# Reading the interface between a nanobody and an HNH endonuclease

The target was an HNH endonuclease from Hyphomicrobiales, or possibly one domain of it.

Target sequence: MAVSVQKLTKTGNYRGSPRDRGYDSKWDRLSIAFRKRHTCCLWCEQIGRDTLTDLVDHVIPVVDRPDLKYTWSNLMALCKHHHAQKGVMEVYAREQGLLNMLPEWSRHPEKRPLQFRPVV

The binder was a 124-residue nanobody.

Starting sequence: QVQLQESGGGLVQAGGSLKLSCTASGLNSRILGMGWFRQIARKKREFVASIILEADVSNYLDSVKGRFIISRDDAKNTLYLQMNSLKPEDTAVYYCAAGDDGGDGSDDTDPDYWGQGTQVTVSS

A model of the two together, with the target as the first chain:
Amino acid sequence: MAVSVQKLTKTGNYRGSPRDRGYDSKWDRLSIAFRKRHTCCLWCEQIGRDTLTDLVDHVIPVVDRPDLKYTWSNLMALCKHHHAQKGVMEVYAREQGLLNMLPEWSRHPEKRPLQFRPVV
Amino acid sequence: QVQLQESGGGLVQAGGSLKLSCTASGLNSRILGMGWFRQIARKKREFVASIILEADVSNYLDSVKGRFIISRDDAKNTLYLQMNSLKPEDTAVYYCAAGDDGGDGSDDTDPDYWGQGTQVTVSS
């Protein structure tokens, strides 16, 4: 049974391998550091809204680029709503062979395919 | 003022080891990461290794993984690059770098601060 042992033992009583439990302490440390510097959803900021970050996501999904899993430049902060929208854009990018465009599209909404641009 | 000073370069035979040092001064809270880049003659400077200081997360160029180890001594404000199993193709000027980007150079983001560089020459 996988347990979030690091939440139970922040004092360091548990020293087991995160790999043995299906969680990733390297990712935890990285995402915490990233959220401290990115407190608002990136895509909300792009449309003039201040929405708190719900999660740290990968610009290019780990399944497509496992080598970028811990790369700071492949991280972004999103709210739940925009996380779902980005998921749809990721599927489109994968289907079109355009995963390499995800960094540009994530950071520059005017360069996204028209169906993924914000409606303002 | 962020200042970076490299040392430890030199001539070494293939298969040998070197340890580079980078002493930093003037680091501020905007500095997210530090790293090592190298420049082979007439080529663009390429990423070698980095560490995201707050997270203690390291990244490596694929061709050096398992051979190079980035580390630091916070008490001495020093970043290290232990280079093992050196190959002639590792010959380059090695630069220490620091910035608000802990990236690997894949997104065209350049570190804000650079050292003067130290030559590493690996003979066959």
């Amino acid at each position: 049974m996988a347990v979030s042992v690091q939440k139970l033992t922040k004092t360091g009583n548990y020293r087991g391998s995160p790999r043995d439990r299906g969680y990733d302490s390297k990712w935890d440390r990285l995402s915490i550091a990233f959220r401290k510097r990115h407190t608002c959803c990136l895509w909300c900021e792009q449309i003039g809204r201040d929405t708190l970050t719900d999660l740290v996501d990968h610009v290019i999904p780990v399944v497509d680029r496992p080598d970028l899993k811990y790369t700071w430049s492949n991280l972004m902060a999103l709210c739940k709503h925009h996380h779902a929208q980005k998921g749809v854009m990721e599927v489109y990018a994968r289907e079109q062979g355009l995963l390499n465009m995800l960094p540009e599209w994530s950071r520059h909404p005017e360069k996204r395919p028209l169906q993924f641009r914000p409606v303002v | 003022q962020v200042q970076l000073q490299e040392s430890g370069g030199g001539l070494v035979q293939a298969g040998g080891s070197l340890k580079l040092s980078c002493t930093a001064s003037g680091l501020n809270s905007r500095i997210l990461g530090m790293g090592w880049f190298r420049q082979i003659a007439r080529k663009k400077r390429e990423f070698v290794a980095s560490i995201i200081l707050e997270a203690d997360v390291s990244n490596y160029l694929d061709s050096v993984k398992g051979r190079f180890i980035i580390s630091r001594d916070d008490a001495k404000n020093t970043l290290y690059l232990q280079m093992n199993s050196l190959k002639p193709e590792d010959t380059a000027v090695y630069y220490c770098a620091a910035g608000d980007d802990g990236g690997d150079g894949s997104d065209d983001t350049d570190p804000d601060y650079w050292g003067q560089g130290t030559q590493v020459t690996v003979s066959s």

The target site comprised K26, R29, L30, A33, K36 and R37 in helices, and H38, Y70, T71, W72 and S73 in loops, combining basic side chains with nonpolar and aromatic surface. All structures and binding effects described here were computed, and none was measured.

Residues are numbered sequentially along each chain, not by an antibody scheme. Each variant was built on the baseline, the best design up to that point, and compared with it. Edits always refer to the binder.

## 1. D104->G

In the presence of D104->G, predicted binding appeared enhanced. In CDR3, D104 had only grazed target T71 and S73, and the glycine made no lasting contact. With no new interaction to explain the gain, it may have come from removing an unpaired charge or freeing the loop's backbone. This variant became the baseline.

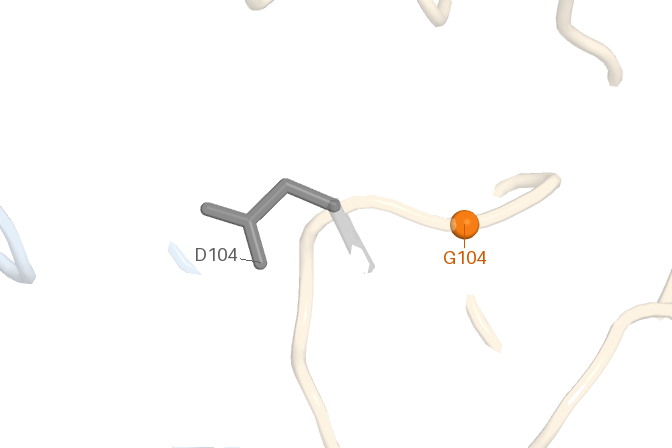
D104->G with the old binder laid onto the new pose; close-ups show old side chains in gray, new ones in orange and target residues in blue, though none is close enough here. The close-ups each come from a single predicted structure, whose polar contacts are dashed; the text counts only contacts that most of the models share.

## 2. I52->T

I52->T appeared severely detrimental to predicted binding. In CDR2, I52 had rested against target L30 and W72; with threonine, the binder could no longer be placed reliably. Threonine is branched like isoleucine but smaller and polar, which suggested that this patch needed a substantial nonpolar partner. The baseline kept I52.

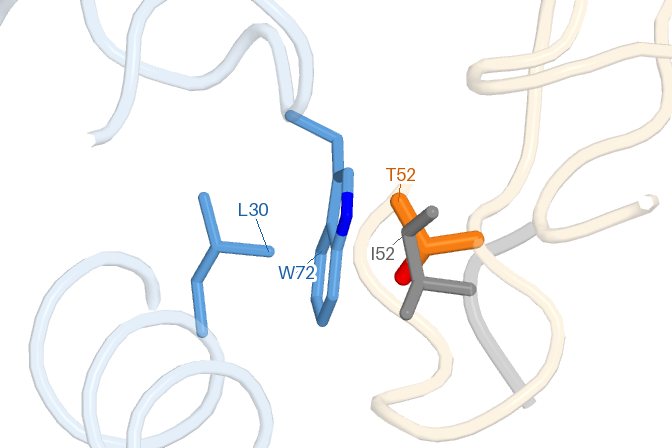
I52->T beside target L30 and W72.

## 3. R30->S/A55->D/V57->W/D108->Q

The R30->S/A55->D/V57->W/D108->Q change sharply decreased the binder's predicted affinity. Binder A55 had lain against target R29 and L30, with a backbone hydrogen bond to R29, while V57 met target K26 and L30. Binder R30 had brushed target R37, and D108 had rested on target S73.

No dependable pose remained. Aspartate might seem a good match for an arginine, but at position 55 it would also have put charge beside a leucine, and tryptophan may have crowded position 57. No single edit could be blamed, and none was kept.

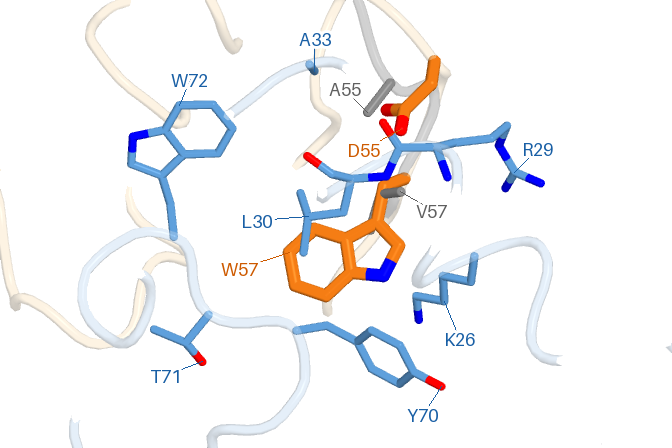
V57->W and A55->D laid onto the earlier pose, near target K26, R29, L30 and W72.

## 4. I52->Y/E54->L/D56->E/G105->S

Computed against the baseline, I52->Y/E54->L/D56->E/G105->S was strongly negative for binding. Besides I52's nonpolar contacts, the baseline had binder E54 lying against target A33 and forming a salt bridge with target K36. The backbone of binder D56 had hydrogen-bonded to target R29, while G105 had no stable partner.

The variant had no convincing bound arrangement. Leucine cannot form a salt bridge, and tyrosine may have been too large at position 52; either could have contributed. The baseline stood.

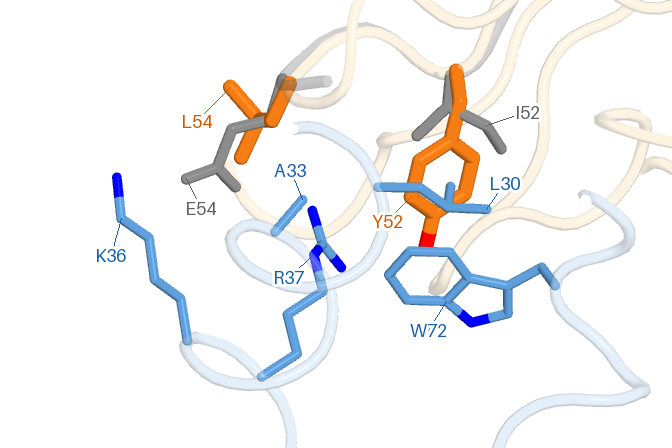
E54->L and I52->Y laid onto the earlier pose, near target L30, A33, K36, R37 and W72.

## 5. I31->F/L32->H/V57->I/D108->Y

Introducing I31->F/L32->H/V57->I/D108->Y gave much looser predicted binding. In CDR1, L32 had nestled against target R37 and W72, and I31 had skimmed R37. These contacts, like those of binder V57 and D108, could not be followed because the variant's placement was uncertain. Polar histidine may have been a poor substitute for leucine beside the tryptophan ring, although the other edits also added bulk at the interface. All were discarded.

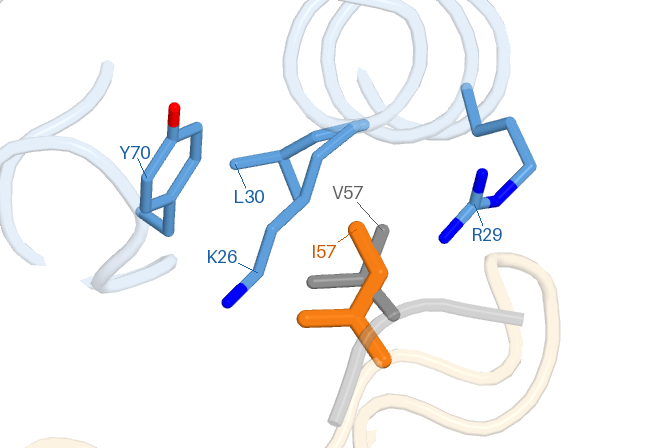
V57->I beside target K26, R29, L30 and Y70.

## 6. V57->W/S106->H

With the binder carrying V57->W/S106->H, its predicted affinity fell steeply. Binder V57 had fitted against target K26 and L30, whereas S106 in CDR3 had no consistent contact. Again no reliable pose emerged. Overfilling the valine's space was the likelier explanation, though an effect of histidine on CDR3 could not be excluded. The baseline was unchanged.

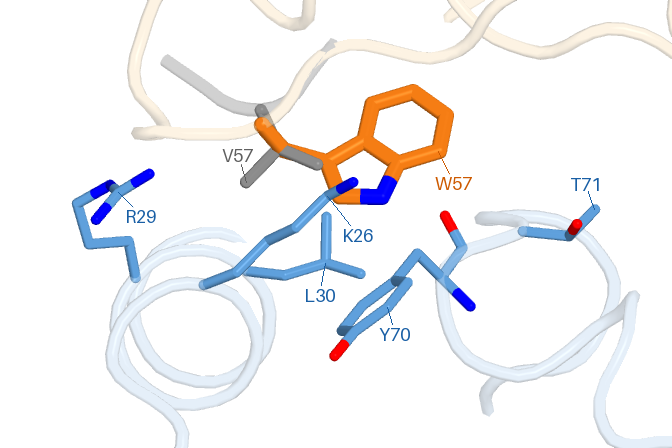
V57->W laid onto the earlier pose, near target K26, R29, L30, Y70 and T71.

## 7. S29->K/D100->E

With S29->K/D100->E present, modelled binding appeared enhanced. Binder position 29, in CDR1, hydrogen-bonded to target R37 through its backbone both before and after; such bonds can survive a very different side chain. Position 100, in CDR3, had no persistent contact as either acid. The contacts did not explain the improvement, and both edits entered the baseline together.

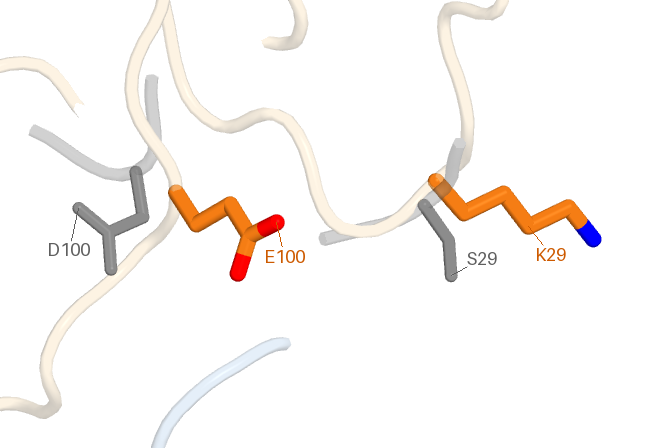
S29->K and D100->E, with no target residue close enough to draw.

## 8. P111->I

P111->I appeared detrimental to predicted binding. Neither proline nor isoleucine at this CDR3 position engaged the target steadily. Proline restricts the backbone, so replacing it may have altered the loop's shape in this sequence context. The edit was not adopted here.

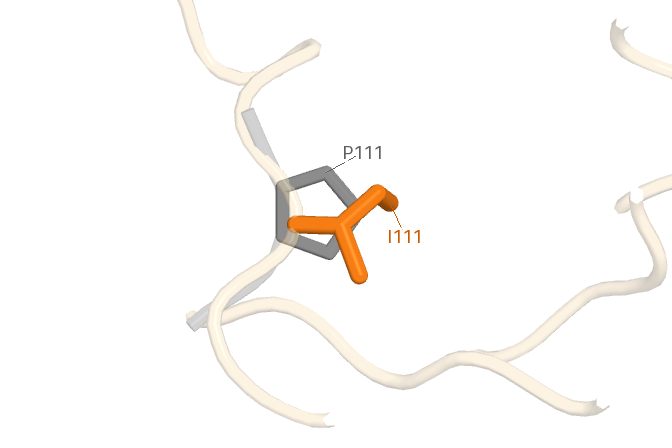
P111->I, with no target residue in drawing range.

## 9. R30->S

The R30->S change did not appreciably alter predicted affinity. Arginine and serine alike made only glancing contact with target R37. Elsewhere, binder D107 gained a salt bridge with target R107, without any net benefit, a reminder that an extra contact need not improve a design. The baseline retained R30.

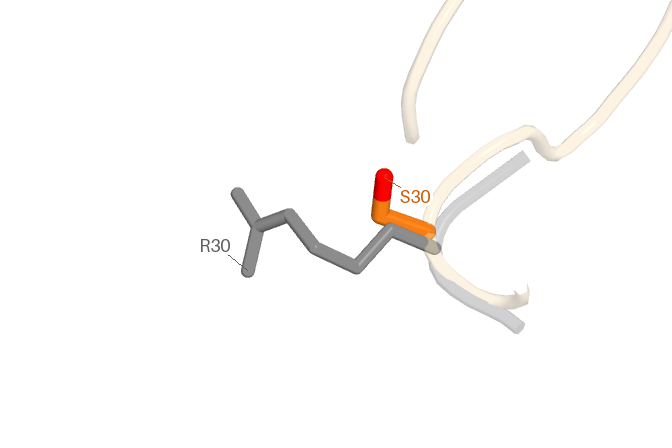
R30->S, with no target residue near enough to show.

## 10. I52->D/E54->W

Computed against the baseline, I52->D/E54->W was heavily negative for binding. Binder I52 had covered target L30 and W72, and E54 had touched target A33 while pairing, in this baseline, with target R37. The variant found no trustworthy pose. It put charge against a nonpolar patch and removed an acid from a basic one, both plausible causes. Neither edit was kept.

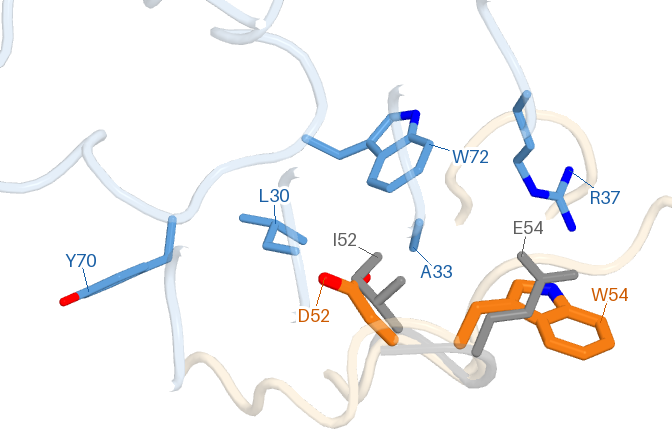
E54->W and I52->D laid onto the earlier pose, near target L30, A33, R37 and W72.

## 11. R30->S/G99->F/D110->N/P111->I

Introducing R30->S/G99->F/D110->N/P111->I gave tighter predicted binding. Binder position 30 still just brushed target R37, and the three CDR3 positions had no stable target contact before or after.

On this same baseline, R30->S alone had been neutral and P111->I alone unfavorable. The gain therefore seemed to depend on G99->F, D110->N or the combination, perhaps through the shape of CDR3. All four edits were carried forward.

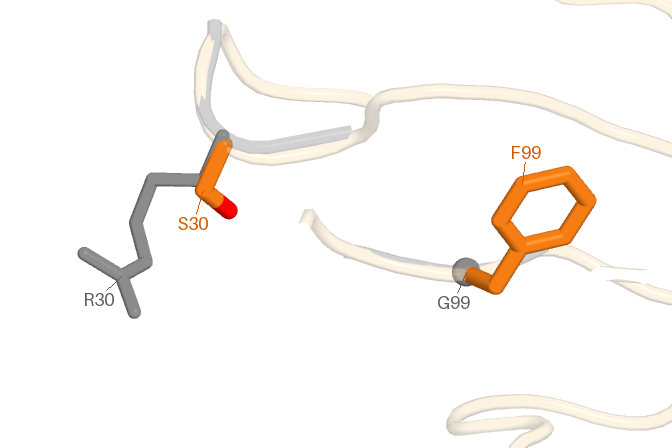
R30->S and G99->F, with no target residue close enough to draw.

## 12. S58->A/T109->S

With the binder carrying S58->A/T109->S, its predicted affinity held about steady. In CDR2, S58 had formed a backbone hydrogen bond to target K26, which alanine only grazed. Binder position 109 had no regular partner either way. The pose also shifted, which may have offset the lost bond. The baseline stayed as it was.

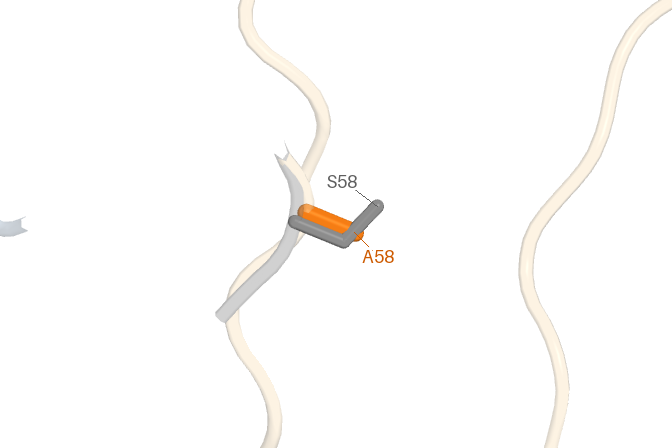
S58->A, with no target residue in drawing range.

## 13. I31->Q/L32->F/I52->F/V57->E

In the presence of I31->Q/L32->F/I52->F/V57->E, predicted binding appeared greatly diminished. Binder L32, I52 and V57 had together covered target K26, L30, R37 and W72, with I31 at the fringe. The variant could not be positioned with confidence. Phenylalanine preserves nonpolar character but changes size and shape, and glutamate, though complementary to target K26, would also have faced target L30. Any of these may have mattered, and none was retained.

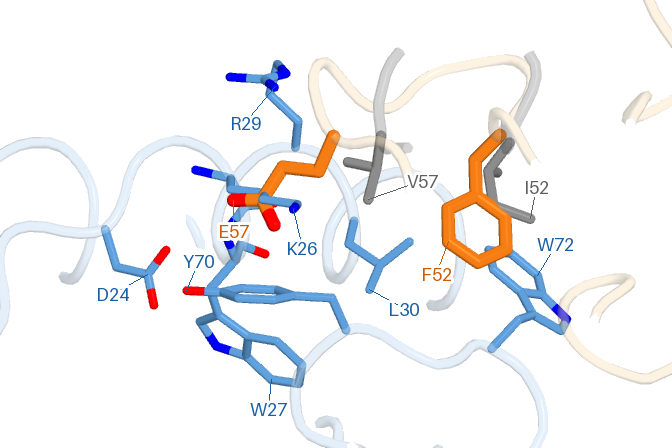
V57->E and I52->F laid onto the earlier pose, near target K26, R29, L30, Y70 and W72.

## 14. S30->R/I31->G/V57->M/S58->F

S30->R/I31->G/V57->M/S58->F appeared highly detrimental to predicted binding. Binder S30 and I31 had lightly touched target R37, while V57 and S58 had engaged target K26, with V57 also against target L30. No credible pose was obtained. Larger side chains may have crowded this stretch of CDR2, or glycine may have loosened CDR1. The baseline was kept.

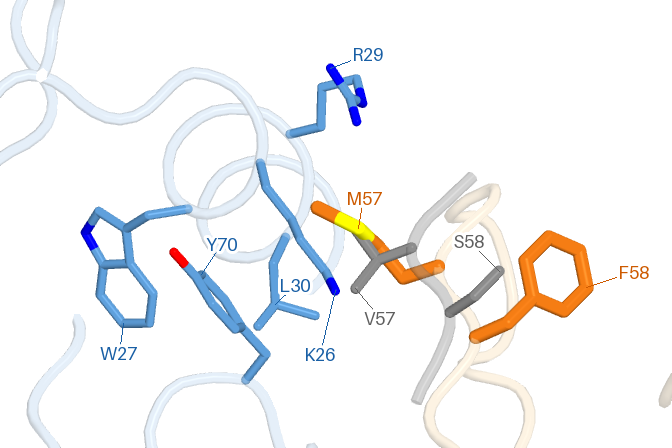
V57->M and S58->F beside target K26, W27, R29, L30 and Y70.

## 15. L32->T/D101->S

The L32->T/D101->S change greatly decreased predicted affinity. Here the contacts could still be read. Binder T32 remained against target W72, but traded leucine's packing on target R37 for a hydrogen bond. In CDR3, D101 had hydrogen-bonded to target H38 and W72 and rested against W72; serine instead touched and hydrogen-bonded to R37.

The new bonds apparently did not make up for the lost interactions, although the two edits' shares were unknown. Neither was adopted.

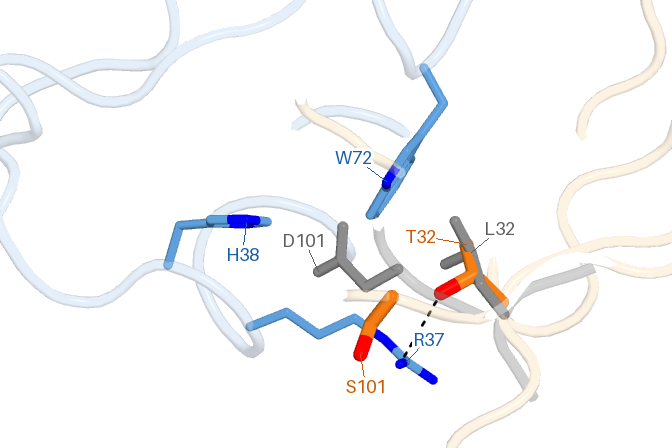
D101->S and L32->T beside target R37, H38 and W72.

## The best design and what this target wants

The best design was variant 11, carrying S29->K/R30->S/G99->F/D100->E/D104->G/D110->N/P111->I relative to the start. Its predicted binding was far better than the starting design's, with moderate confidence in the modelled interface.

Final sequence: QVQLQESGGGLVQAGGSLKLSCTASGLNKSILGMGWFRQIARKKREFVASIILEADVSNYLDSVKGRFIISRDDAKNTLYLQMNSLKPEDTAVYYCAAFEDGGGGSDDTNIDYWGQGTQVTVSS

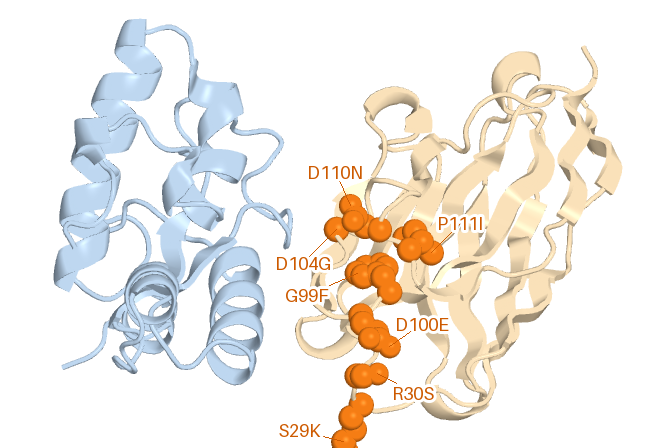
The final complex, with the target pale blue, the binder pale orange and side chains that differ from the start as orange spheres.

The predictions favored aliphatic side chains of moderate size at the center: binder L32 against target R37 and W72, I52 against target L30 and W72, and V57 against target K26 and L30. Every variant altering one of these fared far worse, although only I52 was tested alone.

Around that core, the favored design had two acids: binder E54, beside target A33 and paired with target K36, and D101, hydrogen-bonded to target H38 and W72. A small residue, binder A55, lay against target R29 and L30. Backbone hydrogen bonds linked binder K29 to target R37, A55 and D56 to target R29, and S58 to target K26, while binder N59 bonded to the backbone of target Y70.

The predicted gains came from CDR1 and CDR3 edits whose side chains had little or no target contact, and sometimes depended on the accompanying edits. The predictions thus favored exploring those positions while preserving the core and both acids, and avoiding polar, charged or bulkier replacements at binder positions 32, 52 and 57.